# An antibody Fv against a Burkholderia helix-turn-helix protein

The target is a helix-turn-helix domain-containing protein from the Burkholderia cepacia complex: MSKHHAHTEYFRDGLVVSPSGAELRAIRLSLSLTQPEAAKVVHVDTRTWQKWEGDERGMHPAYLELFLIKTGV

The starting binder is an antibody Fv: VH: QVQLVQSGAEVKKPGASVKVSCKAFGYTFTSSEIHWVRQAPGQGLEWVGWIRIPEGKTNYAQKFQGRVTMTRDTSISTAYMELSRLRSDDTAVYYCARNPLYFVPTGIWGQGTMVTVSS VL: DIQMTQSPSSVSASVGDRVTIACRASESVNKDLNWYQQRPGKAPQLLIYANVLLQSGVPSRFSGSGSGTDFTLTINSLQPEDFATYYCQQLYEPPRTFGGGTKLEIK

The two are predicted to dock like this:
Amino acid sequence: MSKHHAHTEYFRDGLVVSPSGAELRAIRLSLSLTQPEAAKVVHVDTRTWQKWEGDERGMHPAYLELFLIKTGV
Amino acid sequence: QVQLVQSGAEVKKPGASVKVSCKAFGYTFTSSEIHWVRQAPGQGLEWVGWIRIPEGKTNYAQKFQGRVTMTRDTSISTAYMELSRLRSDDTAVYYCARNPLYFVPTGIWGQGTMVTVSS
Amino acid sequence: DIQMTQSPSSVSASVGDRVTIACRASESVNKDLNWYQQRPGKAPQLLIYANVLLQSGVPSRFSGSGSGTDFTLTINSLQPEDFATYYCQQLYEPPRTFGGGTKLEIK
Repeated sequence: MSKHHAHTEYFRDGLVVSPSGAELRAIRLSLSLTQPEAAKVVHVDTRTWQKWEGDERGMHPAYLELFLIKTGV
Repeated sequence: QVQLVQSGAEVKKPGASVKVSCKAFGYTFTSSEIHWVRQAPGQGLEWVGWIRIPEGKTNYAQKFQGRVTMTRDTSISTAYMELSRLRSDDTAVYYCARNPLYFVPTGIWGQGTMVTVSS
Repeated sequence: DIQMTQSPSSVSASVGDRVTIACRASESVNKDLNWYQQRPGKAPQLLIYANVLLQSGVPSRFSGSGSGTDFTLTINSLQPEDFATYYCQQLYEPPRTFGGGTKLEIK
């Protein structure tokens, strides 16, 4: 049992599941993106993206879905 | 399964060039970047650069700028690193590597390619 | 370029010990940090990514922590297979530099 392994369930009832801050960071780094670059993909400011990665605010599943569509993941 | 398989060992003379290949298996090659890292005998890890596979954009460590070229061929899921004007201190094992992906959360390293530069 | 400094460069420890390895960045790298394990004669293997996420198959005795400039890899209850060299790497900006490594040896 490991609390730090990436969650493997990405969808529930046909909706994208919101990632943890660390999971979102891993997604961004897998694409060689800075936080400002990633924020731009989904039309938010860098501060908002930083709050998502810091678990200060949950990333709405719609933003994750948009991010995945626009980056071709 | 998911893996990166590199071309075989190379022995080169100073002044020559070497081109190392890195073939990807088991994942969508165009969804990632590939990093190249080298390790001289008995030494630590040294980042050479990365190539973003979709658009082919590269970034090289300054000490390799002008001598390294990273390319890819998406039709055969293969990345390449070419290092020119070789000198003896380029002798190292050269690795390709990929970070974990969203749908394939396993980071992988190739097995390494020994490049020996000697007279 | 962001320099990554690991300390100590080597450490001797016994099976069952708790070991910590430090990695310090010359400027903030936020939490954009990976840890790697390299056994003698083998390619490096990803151990921890995005500062805290364990690679598949990595035991829970390994953990990463820190932010900004100061990062720690912790191994609780050291096992015989953990004797290897450990590297940190910042992913915040190119060049994505590595620390100099920490060799963990049997006491």

Binder residues carry the prefix HC (heavy chain) or LC (light chain), and residues without one belong to the target. Numbering is sequential along each chain. All structures and mutational effects described here are computed, not measured.

The site centers on the target helix from A22 to L31 and the loop after it, beside a nonpolar surface that includes I27, L68 and V73. The light chain lies along A22, R25, A26 and L29, with a salt bridge from LC D32 to R28. The heavy chain meets the loop at S32 through CDR-H1 and CDR-H2, and the nonpolar surface through CDR-H3.

## The nonpolar surface and the central helix

The first variant carries HC F103E, replacing a CDR-H3 ring that rests against target Y10 and V73. It scores far below the parent sequence, the best design so far and here the starting Fv. No reliable bound arrangement emerges. A likely cost is the carboxylate, which would have to shed water to sit on a largely nonpolar surface.

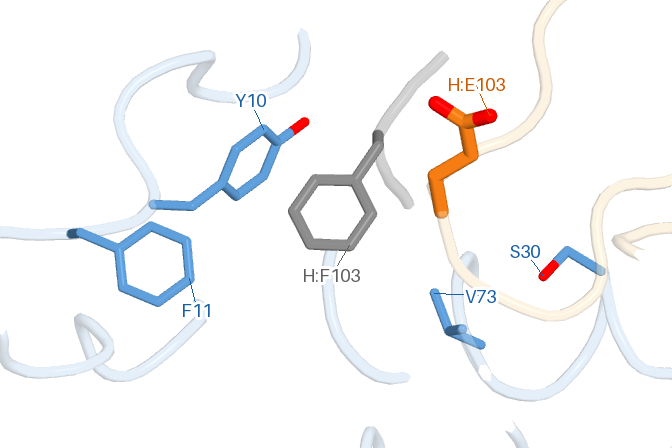
HC F103E is overlaid on the parent's pose near Y10, F11, S30 and V73, with the old side chain gray, the new one orange and target residues blue. These views use one predicted model apiece and draw its polar contacts as dashes; the text counts only contacts that most of the models share.

LC L54F enlarges a CDR-L2 leucine that has no lasting contact with the target. The calculation strongly disfavors it and cannot place the Fv with confidence. Direct contacts do not explain this, although the larger ring might disturb the loop that presents LC A50 and LC L53 to the helix.

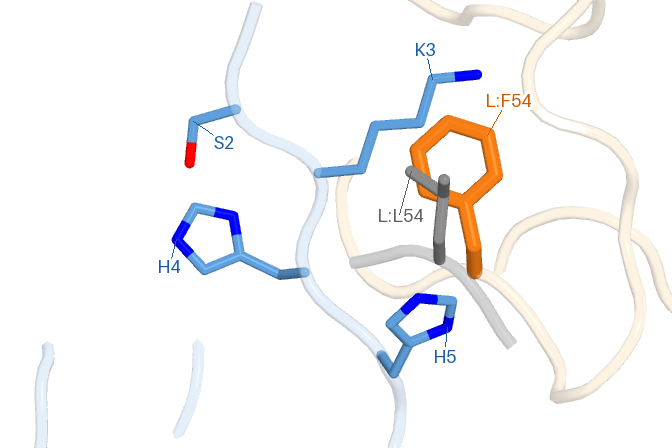
LC L54F is shown with target S2, K3, H4 and H5.

In CDR-L3, LC Y92K exchanges a tyrosine that grazes target T34 for a flexible cation. The variant scores level with the parent sequence and is not kept. Lysine also only grazes T34, while elsewhere HC E33 gains contact with S30, LC L53 reaches E23, and HC Y102 leaves Y10. The position appears too peripheral to discriminate between these side chains.

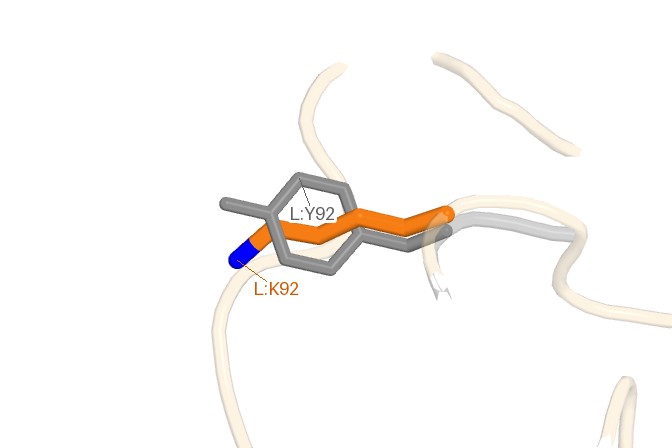
LC Y92K is shown with no target residue close enough to draw.

LC A50, in CDR-L2, sits against target R25 and A26 and hydrogen-bonds to R25 through its own backbone. The mutation LC A50L scores far below the parent sequence, and the modelled complex becomes uncertain. Where the binder's backbone comes this close to a helix, there is probably no room for a much larger side chain.

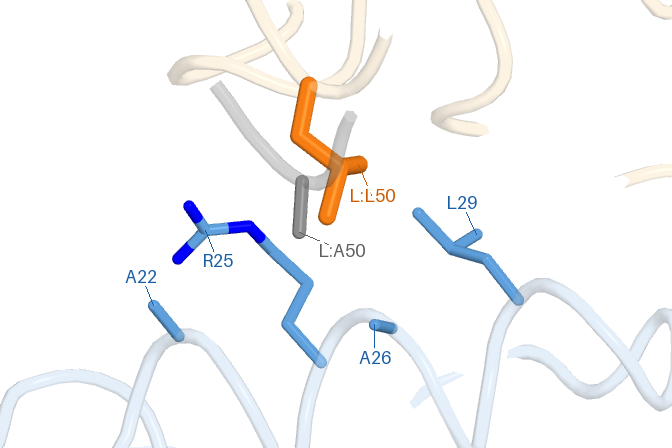
LC A50L is shown with target A22, R25, A26 and L29.

The next variant pairs LC S56T, at a CDR-L2 position without steady target contact, with LC L91V, at a CDR-L3 leucine that lies against target L29. The pair is strongly disfavored and yields no dependable pose. The shorter valine may fail to reach L29, but its effect cannot be separated from that of the threonine.

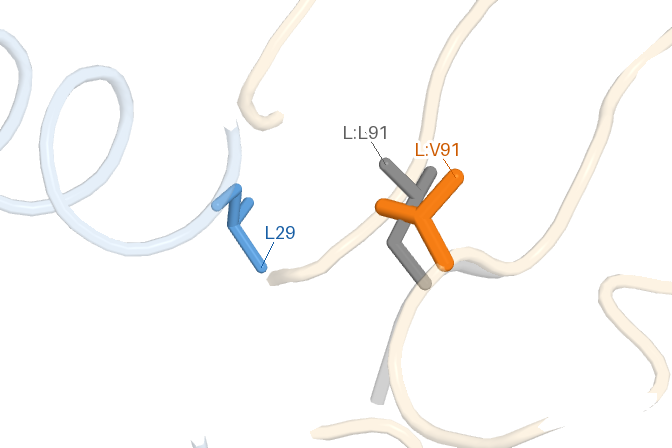
LC L91V is shown beside target L29.

## Around the S32 loop

HC R52P replaces a CDR-H2 arginine that leans on target S32, hydrogen-bonds to its backbone and forms a salt bridge with E37. This variant falls far below the parent sequence, with no confidently modelled complex. Proline can supply neither the hydrogen bond nor the charge, and its ring restricts the backbone, so lost interactions and a distorted loop are both plausible causes.

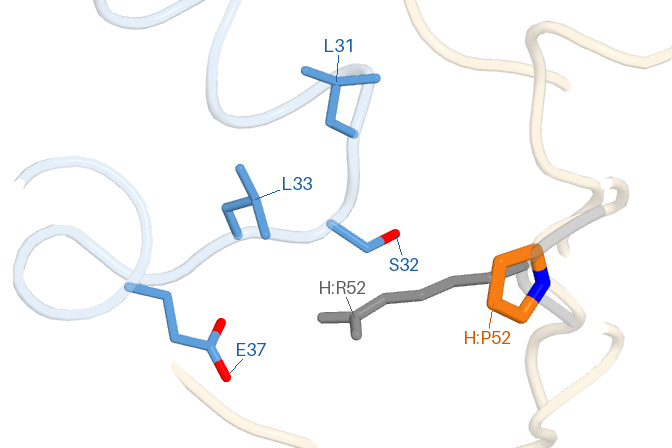
HC R52P is overlaid on the parent's pose near target L31, S32, L33 and E37.

LC E93R reverses the charge of a CDR-L3 residue that makes no consistent contact with the target. It is favored by the calculation and enters the parent sequence. The arginine makes no steady contact either, though HC E33 and HC N99 now both touch S30. Local contacts therefore offer no explanation. A longer-range electrostatic effect is possible, since acidic target residues E37 and E53 border the interface.

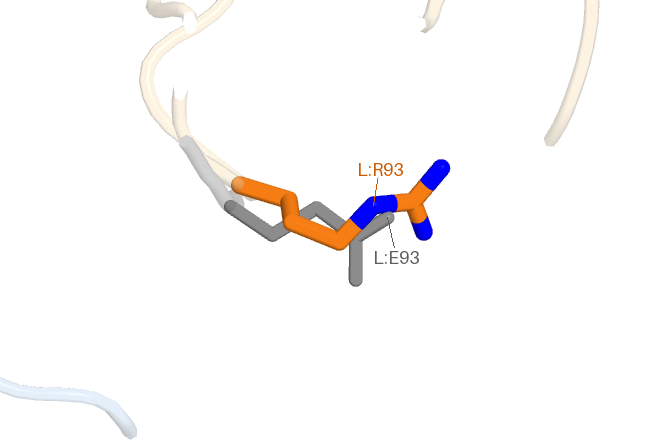
LC E93R is shown without target residues, none being near enough to draw.

In CDR-H1, HC E33V removes a glutamate that touches target S30 and hydrogen-bonds to S32. The variant scores above the parent sequence and is carried forward. Valine nestles against L31 and S32, and LC R96 now contacts and hydrogen-bonds to S32, while HC R52 loses its packing there. A compact nonpolar group may suit the end of the helix better than a charge whose hydrogen bond does not repay partial burial.

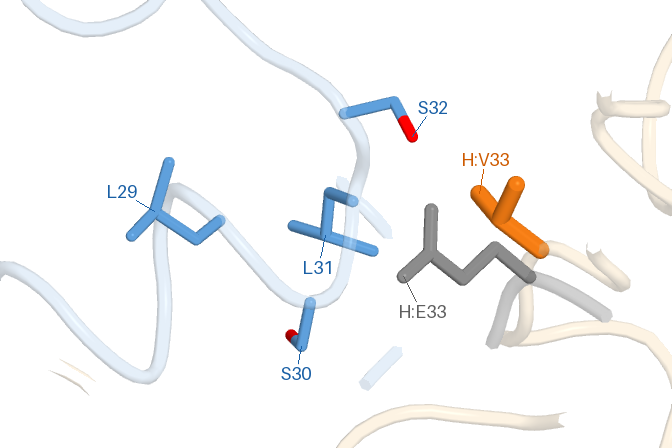
HC E33V is shown with target L29, S30, L31 and S32.

LC R96Y then replaces the CDR-L3 arginine that has just engaged target S32. The calculation favors the mutation, and it joins the parent sequence. Tyrosine only brushes S32, and HC V33 loses contact with that serine, so the contacts do not account for the gain. One possibility is that, with HC E33 gone, a neutral ring fits the junction of the two chains better than a positive charge.

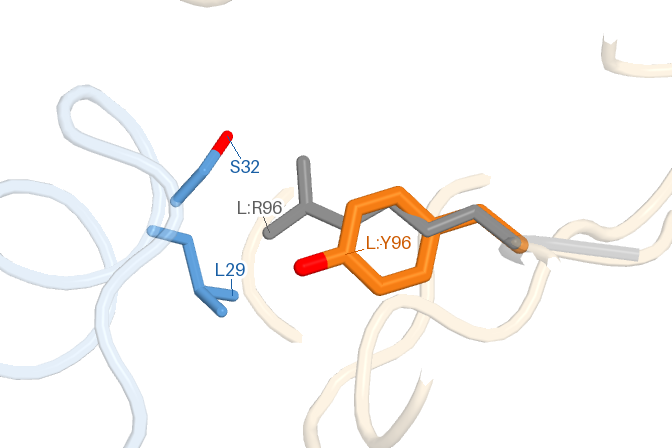
LC R96Y is shown with target L29 and S32.

## The helix flanks and the target's C-terminus

HC L101Q puts an amide in place of a CDR-H3 leucine that lightly touches target S30. The result is essentially unchanged, and leucine stays. Glutamine makes the same marginal contact, suggesting that polarity alone brings nothing here.

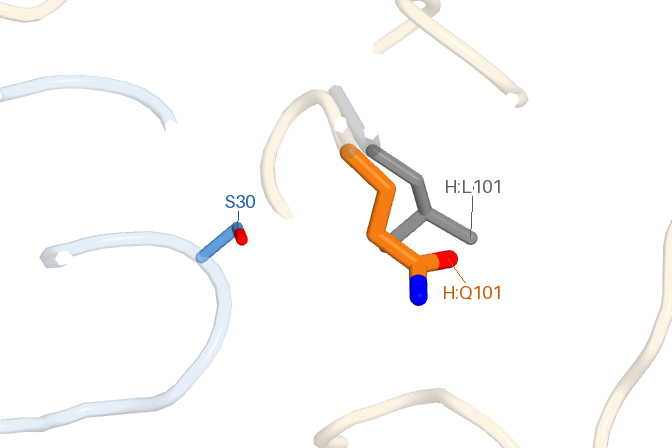
HC L101Q is shown beside target S30.

Another variant changes the same leucine by HC L101N and adds HC P54R, at a CDR-H2 proline with no stable target contact. It scores above the parent sequence, and both mutations are kept. HC R54 lies against T71 and hydrogen-bonds to its backbone, while HC N101 contacts I27 and S30 and hydrogen-bonds to S30. Their neighbors adjust: HC S31 meets V73, and HC Y102 trades Y10, L64 and L68 for contact with P19 and a hydrogen bond to the V17 backbone.

Asparagine may position its amide better than the longer glutamine, and arginine extends the interface toward the target's C-terminus. Either mutation, or both, could be responsible.

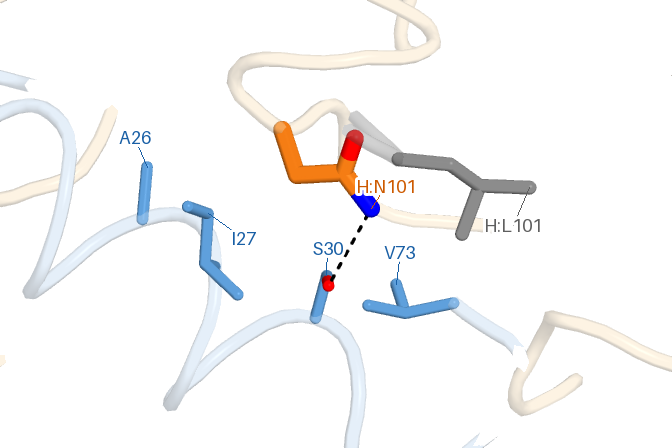
HC L101N is shown with target A26, I27, S30 and V73.

LC V52I lengthens a CDR-L2 valine that just reaches target A22. The calculation is indifferent, and the parent sequence stands. Isoleucine does settle against A22, but a little extra nonpolar contact at the rim seems to count for little.

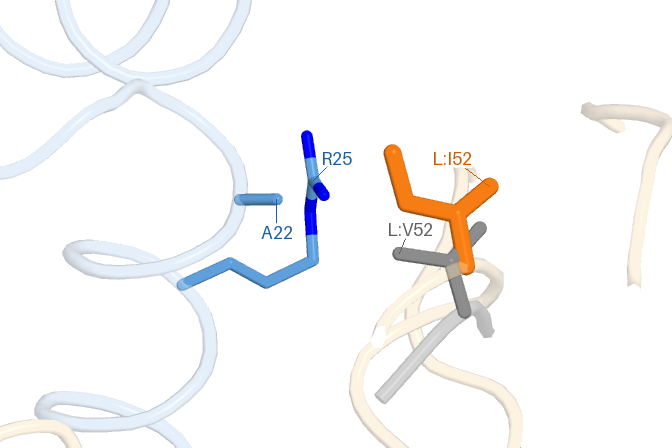
LC V52I is shown with target A22 and R25.

HC P100E and LC Y49N are made together. The CDR-H3 proline skims target A26 and S30, and the framework tyrosine rests on A26. This variant scores below the parent sequence and is set aside. Glutamate only skims A6, A26 and S30, and asparagine scarcely reaches A26. HC F103 loses L64, although HC Y102 gains Y10, LC L53 gains H4 and LC L91 regains L29. Uncovering A26, adding a charge near it or loosening CDR-H3 could each contribute.

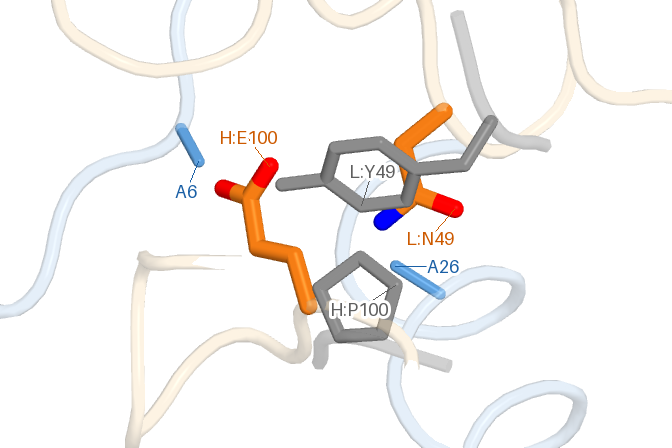
HC P100E and LC Y49N are shown with target A6 and A26.

## The I27 patch and its neighbors

HC F103 now contacts target I27, L64, L68 and V73, while LC A50 still sits against R25 and A26. A variant combining HC F103M with LC A50Q is strongly disfavored by the calculation, and no trustworthy pose remains. Crowding at LC position 50 would agree with the leucine result there, but the methionine's share is unknown.

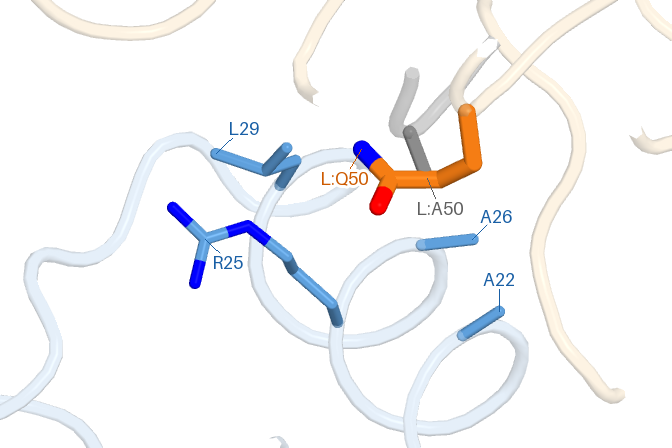
LC A50Q is shown with target A22, R25, A26 and L29.

HC Y102M replaces the CDR-H3 tyrosine that hydrogen-bonds to the backbone of target V17 and touches P19, E23 and I27. It scores on a par with the parent sequence and is not adopted. Methionine retains E23 and I27. Elsewhere HC H35 gains a hydrogen bond to S32, HC F103 loses L64 and LC L53 loses E23. A flexible nonpolar side chain apparently serves about as well as the ring and its hydroxyl.

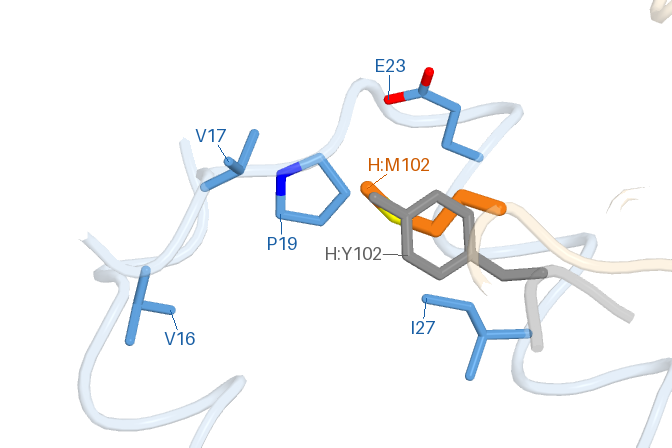
HC Y102M is shown with target V16, V17, P19, E23 and I27.

HC S31T adds a methyl group to a CDR-H1 serine that touches target V73. The calculation shows no clear preference, so serine remains. Threonine reaches both G72 and V73, and HC H35 hydrogen-bonds to S32, but HC Y102 loses its bond to V17. These small changes may offset one another.

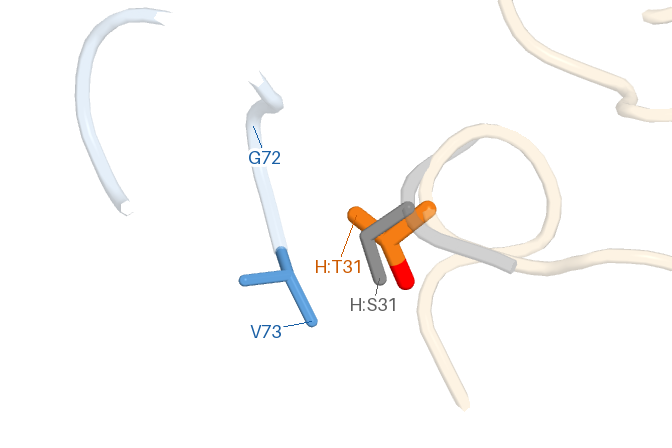
HC S31T is shown with target G72 and V73.

HC F103G removes the whole side chain that lies on target I27, L64, L68 and V73. The variant scores about the same as the parent sequence, which is retained. Glycine has only a glancing contact with V73, and HC Y102 moves onto L68. HC S31 loses V73, and HC N101 loses both I27 and its hydrogen bond to S30. The tyrosine may partly compensate for the missing ring. This tolerance suggests that HC F103E suffers mainly from its charge, though that mutation is made in a different parent, which may depend more on the ring.

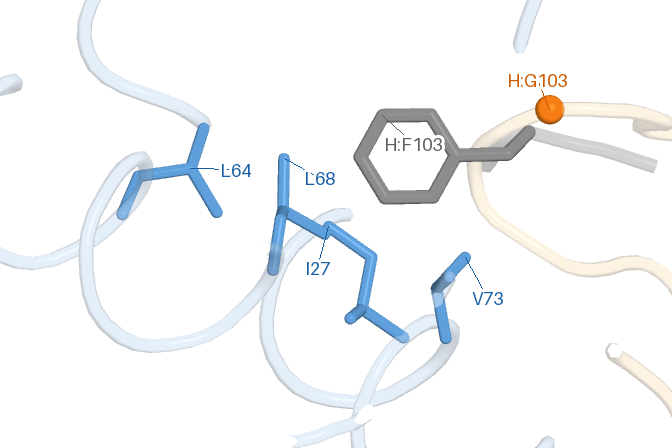
HC F103G is shown with target I27, L64, L68 and V73.

## The interface as a whole

The best design of the series is the parent sequence established by HC P54R and HC L101N: VH: QVQLVQSGAEVKKPGASVKVSCKAFGYTFTSSVIHWVRQAPGQGLEWVGWIRIREGKTNYAQKFQGRVTMTRDTSISTAYMELSRLRSDDTAVYYCARNPNYFVPTGIWGQGTMVTVSS VL: DIQMTQSPSSVSASVGDRVTIACRASESVNKDLNWYQQRPGKAPQLLIYANVLLQSGVPSRFSGSGSGTDFTLTINSLQPEDFATYYCQQLYRPPYTFGGGTKLEIK

It also carries HC E33V, LC E93R and LC R96Y. It scores far above the starting Fv, and its interface is predicted with confidence.

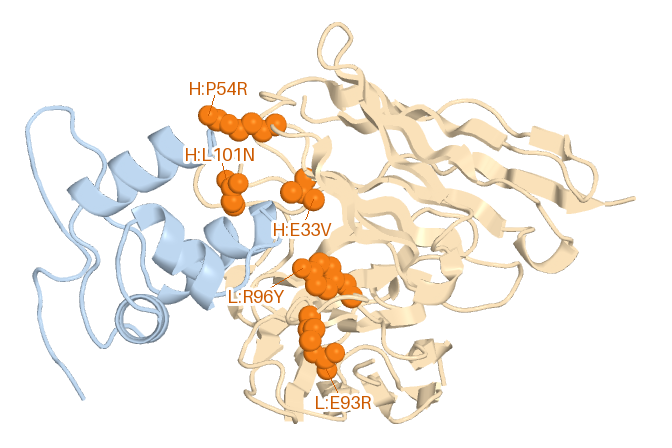
The final complex is shown with the target pale blue, the binder pale orange and side chains that differ from the start as orange spheres.

Along the central helix, the predictions favor a close-fitting light chain, with a small residue at LC 50 against R25 and A26. The best design also keeps LC Y49 on A26 and the salt bridge from LC D32 to R28, though neither is tested alone. At L31 and S32, the preference is for a compact nonpolar residue at HC 33 and an arginine at HC 52 that bonds to the target backbone. Arginine at HC 54 and asparagine at HC 101 are favored as a pair, hydrogen-bonding to T71 and S30 respectively. LC R93 and LC Y96 are preferred despite little or no direct contact.

The patch around I27 is more permissive in the final design, accepting methionine at HC 102 or glycine at HC 103. The predictions argue against glutamate at HC 33 or HC 103, proline at HC 52, and added bulk at LC 50 or LC 54. They also suggest keeping HC P100, LC Y49, LC S56 and LC L91, on the weaker evidence of paired mutations.